# A nanobody against the helical face of an SCP2 domain

The surface covered by the binder is a largely helical, methionine-rich patch, bordered by loops and a strand, on the SCP2 sterol-binding domain-containing protein from Amphritea sp. The binder is a nanobody of 118 residues. All structures and changes in binding described here are computed, and none has been checked by experiment.

Target sequence: MSDTQAMFEEMVGRFSSSAANGLDAVFQYKLDEGDAYFAAISEGDCTLGKGEHDDPSVVLLMDNQTFSEVLSGEANGMQAFMSGKIRAEGDIMLATRLETLFPVG

Starting nanobody: EVQLVESGGGLVQPGGSLRLSCAASDYTIRFDLVGWYRQAPGKGREFVAAILDTGTTTYADSVKGRFTISRDNSKNTVYLQMNSLRAEDTAVYYCAAVNLRISSDKYWGQGTQVTVSS

A model of the two together, with the target as the first chain:
Amino acid sequence: MSDTQAMFEEMVGRFSSSAANGLDAVFQYKLDEGDAYFAAISEGDCTLGKGEHDDPSVVLLMDNQTFSEVLSGEANGMQAFMSGKIRAEGDIMLATRLETLFPVG
Amino acid sequence: EVQLVESGGGLVQPGGSLRLSCAASDYTIRFDLVGWYRQAPGKGREFVAAILDTGTTTYADSVKGRFTISRDNSKNTVYLQMNSLRAEDTAVYYCAAVNLRISSDKYWGQGTQVTVSS
């Protein structure tokens, strides 16, 4: 298991089904290096997928260091977005829910 | 095109306070996410604080506990209350806003100077 895959598995393991409350969405992650991953939320569950989803709701682009720092809580996701370290495409309003869907720590 | 106008800057002594305002020129334009940035001479633009339309806030570590961001949606205005100011807070302060329903692009103001000096 790559360090990147382990980080995405940790993120998905933090999933809050109560915060999802009926959300159906696919969060596609594209890092600068390595494979892409996506988190698919449906029926109160979250499933990690490897690769690119056919119809993602929002695409999040960042380098691997930014992802690691946000996952660990060393960096704030909203700050990273405002600083241009995270870019978002598609339904960008969904990205504002990531802190409640996948809380740090 | 929408213009953001910062106000409230000025000269203040160390330990003093200032309140900055950021207002949109067109009250019909919705901004889902508004942030404050600052740029000291010879340095890059640095994040200070941001607020979502829901009221969720975040702060840079260097200003936590001293600065408070707030918004008045009825006036389409965002405020930055700056307390316990230090010489290191001297910078041009910029607001930036994003309409997340449209794009991730930022609309920037022209900036307001804050100078902390005895």
């Amino acid at each position: 298991m790559s360090d990147t895959q382990a980080m995405f598995e940790e993120m998905v393991g933090r999933f809050s089904s109560s915060a999802a409350n009926g959300l159906d969405a696919v969060f596609q992650y594209k890092l600068d290096e390595g494979d892409a991953y996506f988190a698919a939320i449906s029926e109160g569950d979250c499933t990690l997928g490897k690769g690119e989803h056919d119809d993602p709701s929002v695409v999040l682009l960042m380098d691997n260091q930014t992802f690691s720092e946000v996952l660990s809580g060393e960096a704030n996701g909203m700050q990273a977005f405002m600083s241009g370290k995270i870019r978002a495409e598609g339904d960008i309003m969904l990205a504002t829910r990531l802190e409640t869907l996948f809380p740090v720590g | 095109e929408v213009q953001l106008v910062e106000s409230g800057g000025g000269l203040v002594q160390p330990g003093g306070s200032l309140r900055l305002s950021c207002a949109a020129s067109d009250y019909t334009i919705r901004f889902d996410l508004v942030g404050w940035y600052r740029q000291a001479p010879g340095k890059g633009r640095e994040f200070v604080a941001a607020i979502l339309d829901t009221g969720t806030t975040t702060y840079a570590d260097s200003v936590k506990g001293r600065f408070t961001i707030s918004r008045d949606n009825s006036k389409n205005t965002v405020y930055l209350q700056m307390n316990s100011l230090r010489a290191e807070d001297t910078a041009v302060y910029y607001c930036a806003a994003v309409n997340l329903r449209i794009s991730s692009d930022k609309y920037w103001g022209q900036g307001t100077q804050v100078t902390v000096s005895s």

Numbering is sequential along each chain and follows no antibody scheme. Every mutation is in the binder, and each design is compared with the best so far, called the incumbent.

## The methionine patch and its rim

When L to I at position 33 and Y to L at position 59 are introduced, predicted binding declines sharply. In the starting design, L33 of CDR1 rests against the target's M78, F81 and M82, while Y59 of CDR2 hydrogen-bonds through its backbone to the target's Q79. The variant cannot be placed reliably. Since leucine retains the backbone groups at 59, position 33 is the likelier cause.

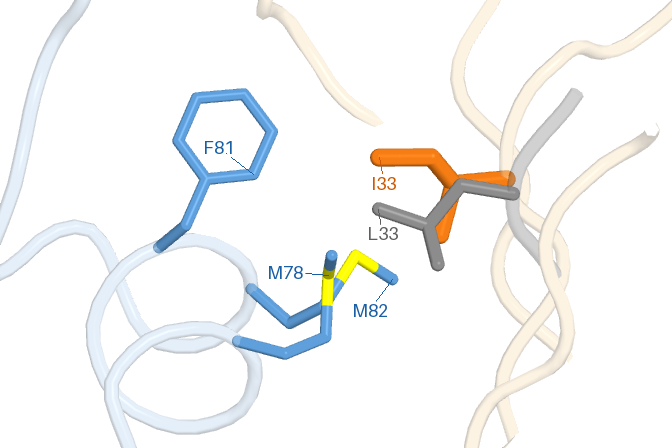
L to I at position 33 beside the target's M78, F81 and M82, with the old side chain gray, the new one orange and target residues blue. Here and below, any dashes link polar atoms that lie close in one sampled model; only those that persist from model to model count as bonds in the text.

If we introduce V to T at position 34 and T to Q at position 56, we expect steady binding. Either residue at 34 only grazes the target's M82. In CDR2, T56 hardly reaches the target's M78, whereas the longer Q56 hydrogen-bonds to its E99. The binder's T58 loses a hydrogen bond to the target's Q79, perhaps cancelling the gain, and the starting design stays.

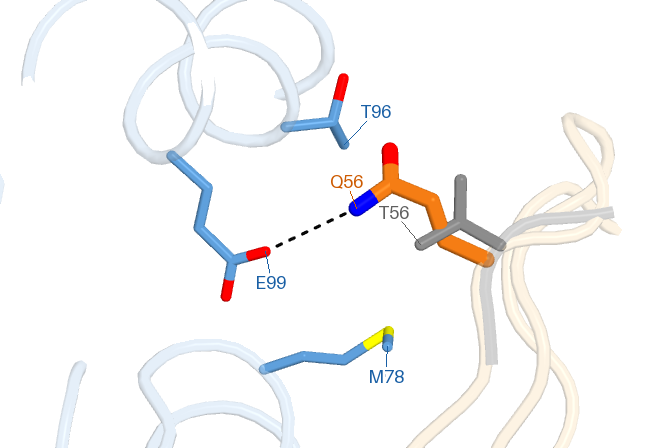
T to Q at position 56, with the target's M78, T96 and E99.

The prediction is that A to V at position 96 and K to L at position 106 greatly weaken binding. Of these CDR3 residues, A96 just brushes the target's M82, while K106 lies against it and hydrogen-bonds to its backbone. Leucine's side chain cannot form that bond, and valine adds bulk, but without a dependable model neither can be singled out.

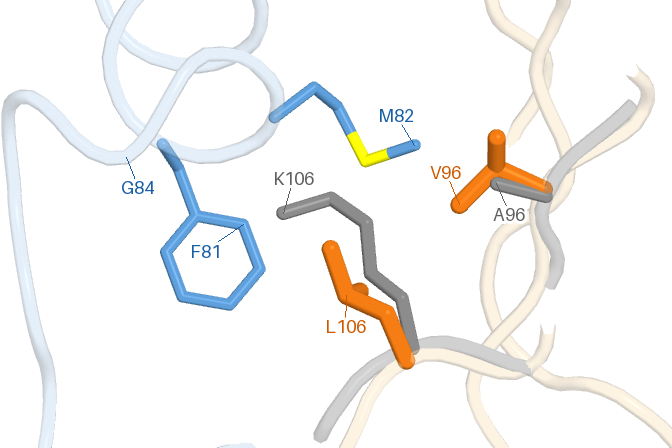
K to L at position 106 and A to V at position 96, overlaid on the earlier pose near the target's F81, M82 and G84.

D to P at position 32 and G to S at position 35 render the binder far less potent in prediction. In CDR1, D32 leans on the target's M93 and G35 skims its M82. No trustworthy complex emerges. Proline restricts the backbone and serine needs more room than glycine, so either could disturb the neighbourhood of the binder's L33.

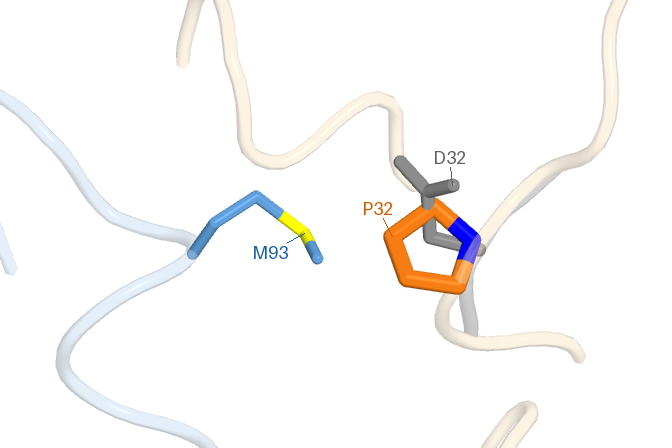
D to P at position 32, with the target's M93.

When L to E at position 100 and S to Y at position 103 enter the incumbent, modelled binding falls steeply. L100 of CDR3 nestles among the target's F81, I92 and M93, while S103 has only a glancing contact with that isoleucine. The variant's placement is uncertain. Burying a charge among nonpolar side chains is plausibly costly, although the tyrosine may contribute.

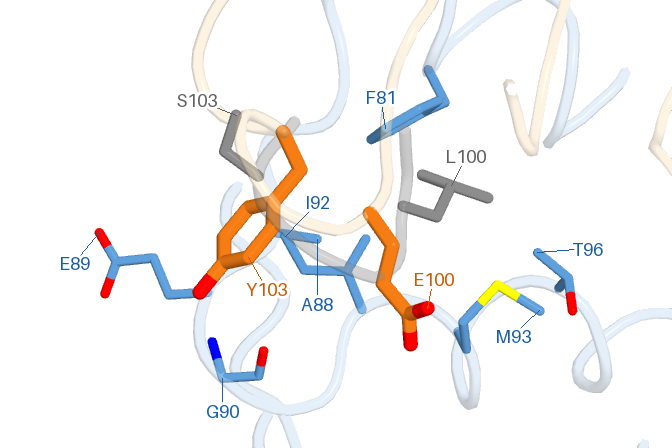
L to E at position 100 and S to Y at position 103, overlaid on the earlier pose near the target's F81, I92 and M93.

If we introduce L to I at position 33 alone, we expect much looser binding. Leucine's fit against the target's M78, F81 and M82 gives way to an unresolved complex, so this mutation suffices to account for the first design's result. Isoleucine is similarly hydrophobic but branches nearer the backbone, which suggests that shape matters here.

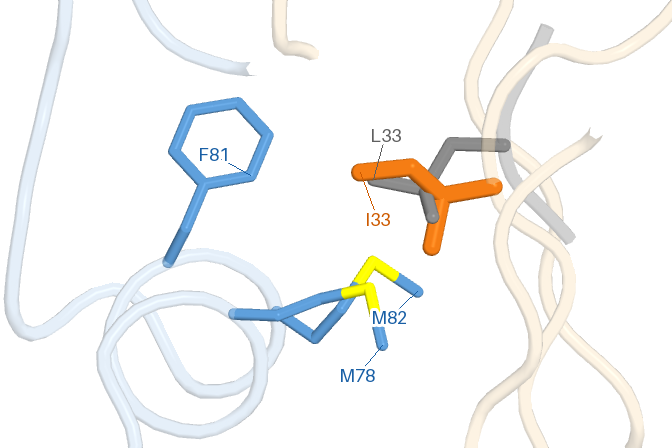
L to I at position 33 alone, with the target's M78, F81 and M82.

The calculation indicates that L to W at position 33 and T to W at position 57 weaken binding severely. T57 of CDR2 only skirts the target's M78, whereas L33 is closely engaged. Tryptophan may overfill the leucine's space, but the variant has no reliable placement and the two mutations cannot be separated. The starting design remains the incumbent.

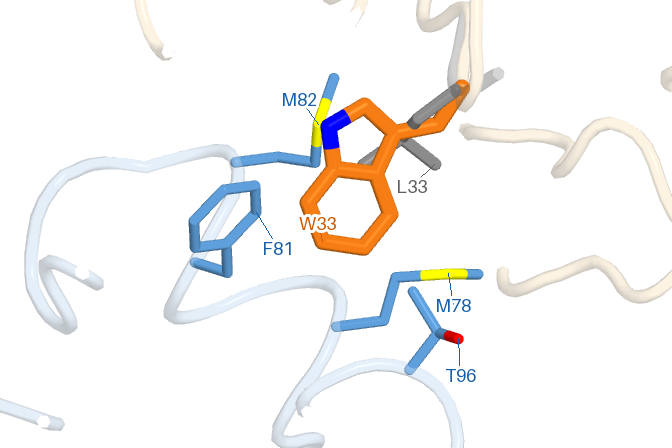
L to W at position 33, overlaid on the earlier pose with the target's M78, F81, M82 and T96.

## The polar edges and CDR1

T to Y at position 56 and S to Q at position 104 render the binder more potent in prediction. Unlike threonine, Y56 covers the target's M78 and hydrogen-bonds to its N76 and E99. In CDR3, S104 simply rests on the target's F81. Q104 keeps that contact, adds R87 and hydrogen-bonds to the backbone of F81, I86 and A88. These longer polar side chains apparently outweigh the loss of contacts between the binder's framework residues Y37 and F47 and the target's M82. The pair shares the credit and is carried forward.

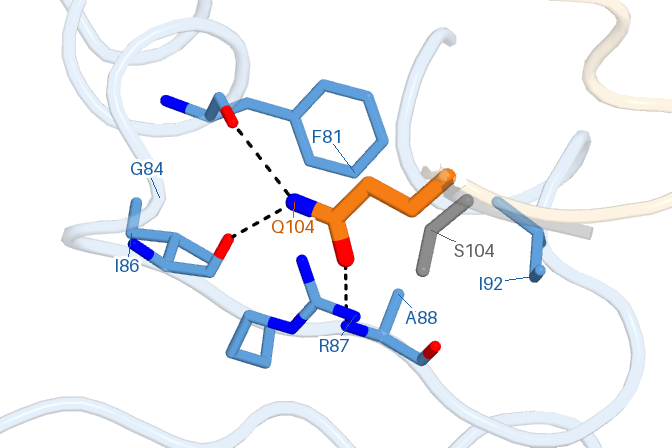
S to Q at position 104, with the target's F81, I86, R87 and A88.

When L to I at position 33 is introduced into this new incumbent, predicted binding declines. I33 keeps the target's F81 and M82 but loses M78, and the binder's Y56 loses its hydrogen bond to the target's N76. Leucine seems better shaped to span the patch, and it is retained.

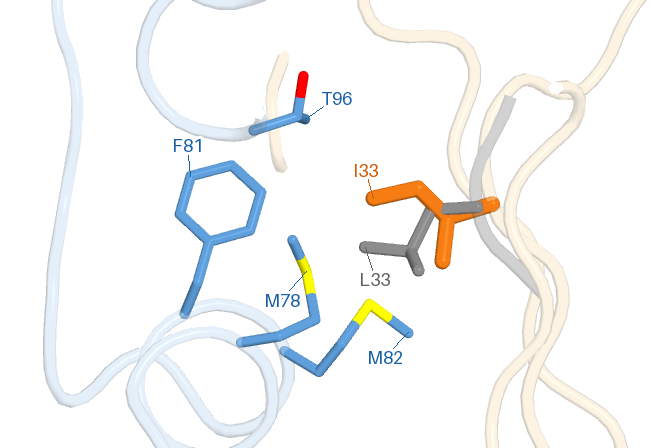
L to I at position 33, with the target's M78, F81, M82 and T96.

If we introduce D to L at position 32 and A to M at position 96, we expect far looser binding. D32 contacts the target's M93, while the binder's A96 now has no lasting partner. The variant yields no credible complex, so contacts cannot explain the loss or assign it to either mutation.

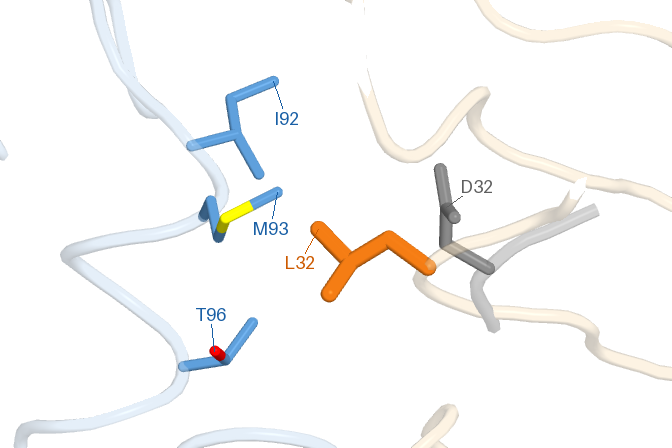
D to L at position 32, with the target's I92, M93 and T96.

The prediction is that D to Q at position 32 strengthens binding. Both residues lie against the target's M93, so no new partner explains the gain. A longer, uncharged side chain may suit methionine better than a carboxylate does. Q32 joins the incumbent.

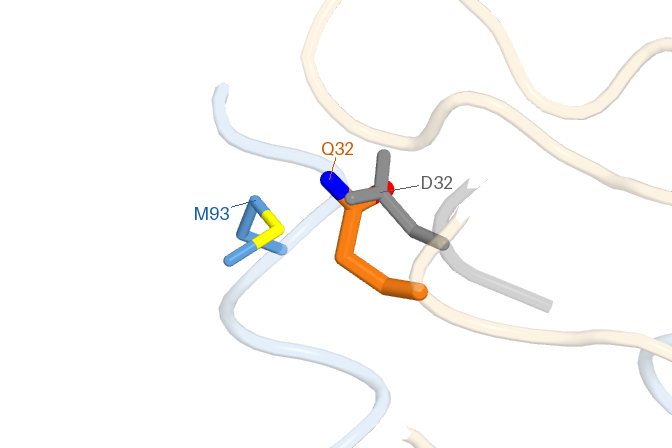
D to Q at position 32, with the target's M93.

G to L at position 35 and Q to M at position 104 render the binder less potent in prediction. L35 makes only slight contact, with the target's S83 as well as M82. M104 lies against the target's F81, R87, A88 and I92 but forfeits glutamine's backbone hydrogen bonds. Elsewhere, the binder's Y37, A50 and L52 gain contacts around the target's M82 and S83, while L33 and L52 leave its M78, and L33 also leaves F81. Either the missing bonds or this rearrangement could be responsible, and neither mutation is kept.

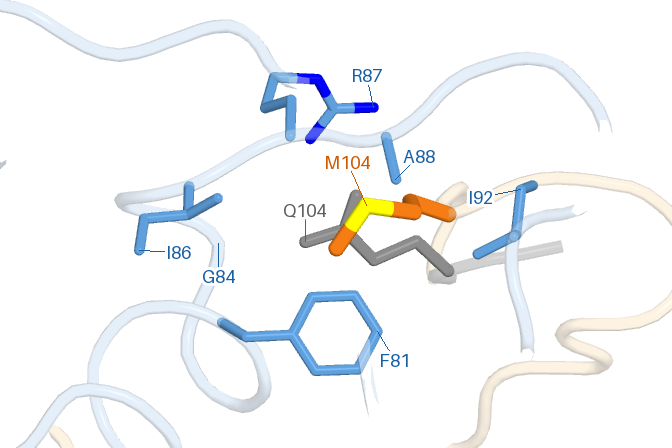
Q to M at position 104, with the target's F81, I86, R87, A88 and I92.

## CDR2 and CDR3 around the hydrophobic centre

When T to S at position 54 is introduced, modelled binding holds steady. Neither side chain at this CDR2 position has a persistent contact with the target, so removing a methyl group presumably matters little. The incumbent keeps threonine.

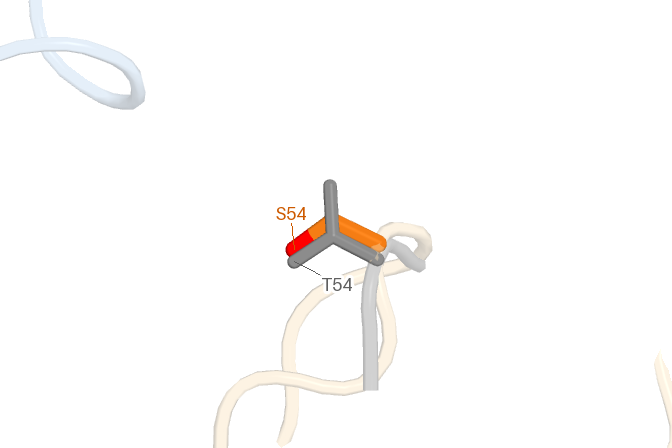
T to S at position 54, with no target residue near enough to be drawn.

If we introduce V to W at position 98 and K to P at position 106, we expect tighter binding. In CDR3, V98 has no stable contact, but the large ring of W98 reaches the target's M82. Proline gives up lysine's hydrogen bond to that residue's backbone. The binder's Y37, F47 and A50 also close around the methionine, while T58 no longer presses against the target's N76 and Q79. Fuller burial of M82 probably explains the gain, and both mutations are carried forward.

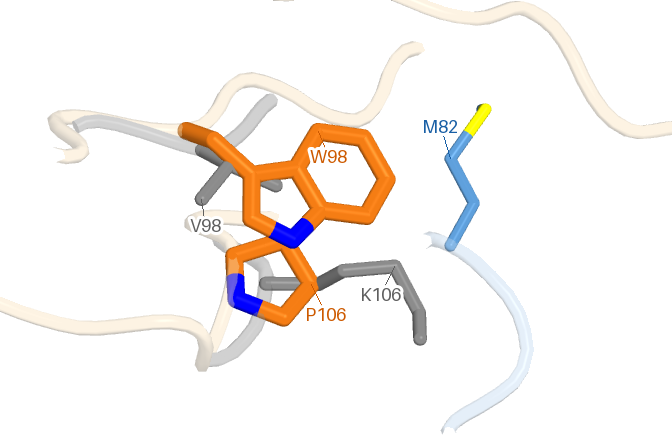
K to P at position 106 and V to W at position 98, with the target's M82.

The calculation indicates that Q to D at position 32 and W to V at position 98 greatly weaken binding. With these starting residues restored, the binder shifts, and positions 32 and 98 lose their hold on the target's M93 and M82 respectively. The binder's F47 also leaves M82, and T58 loses its hydrogen bond to the target's Q79. This supports keeping Q32 and W98 without separating their contributions.

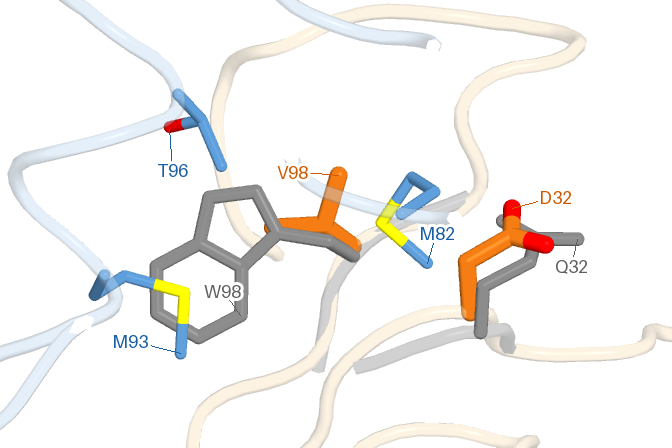
Q to D at position 32 and W to V at position 98, with the old binder overlaid on the new pose near the target's M82, M93 and T96.

L to M at position 100 renders the binder much less potent in prediction. Like leucine, M100 contacts the target's F81 and I92. It also reaches the target's T96, and the binder's W98 gains F81, so the contacts do not explain the decline. As with glutamate earlier, a flexible side chain may fit less well than compact, branched leucine, which stays.

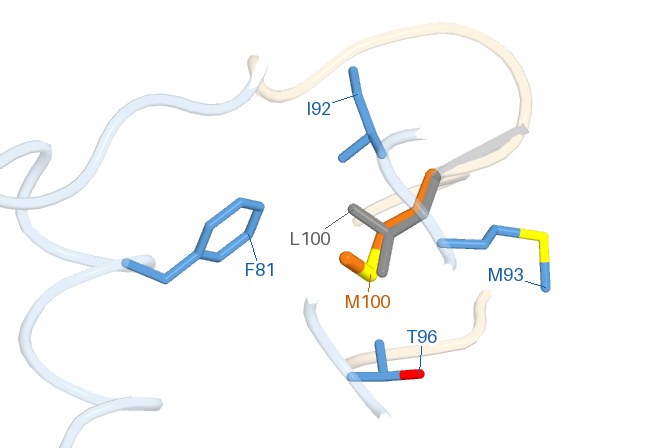
L to M at position 100, with the target's F81, I92, M93 and T96.

When L to Y at position 52 is introduced, predicted binding drops sharply. L52 of CDR2 bridges the target's M78 and T96. Tyrosine keeps M78 but trades T96 for a hydrogen bond to E99, and the binder's D105 gains a salt bridge to the target's R87. However, the binder's L33 loses the target's M78 and F81, and Y56 loses its bond to N76. The bulky ring appears to disrupt central packing for peripheral polar gains, and it is not kept.

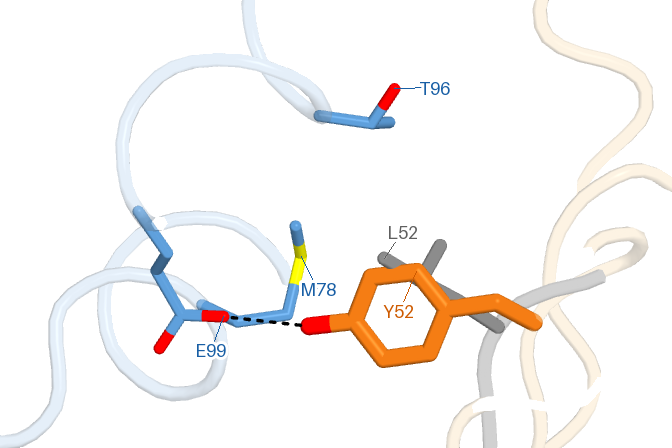
L to Y at position 52, with the target's M78, T96 and E99.

## The complete interface

The best design overall carries Q32, Y56, W98, Q104 and P106. It is predicted to bind far better than the starting nanobody, with a confidently modelled interface.

Final nanobody: EVQLVESGGGLVQPGGSLRLSCAASDYTIRFQLVGWYRQAPGKGREFVAAILDTGYTTYADSVKGRFTISRDNSKNTVYLQMNSLRAEDTAVYYCAAWNLRISQDPYWGQGTQVTVSS

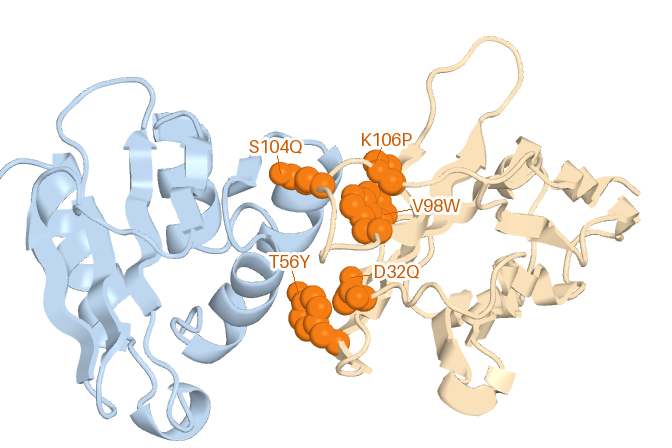
The whole final complex, with the target pale blue, the binder pale orange and side chains that differ from the start as orange spheres.

The predictions favor a closely fitted hydrophobic centre. Leucine at binder position 33 spans the target's M78, F81 and M82, leucine at 52 bridges M78 and T96, and leucine at 100 meets F81 and I92. The large aromatic W98, introduced together with P106, joins the binder's Y37, F47 and A50 around the target's M82.

At the edges, they favor uncharged side chains with reach. The binder's Q32 sits with R101 against the target's M93, Y56 covers M78 while hydrogen-bonding to N76, and Q104 bonds to the backbone of F81, I86 and A88. The binder's T58 adds a hydrogen bond to the target's Q79.

They disfavor replacing the three leucines, even with residues as similar as isoleucine at 33 or methionine at 100. Enlarging binder positions 35 or 96, or making 104 nonpolar, also looks unpromising, though these changes appear only in pairs. Extra polar contacts at the rim are not expected to compensate for disturbed packing against the target's M78 and F81.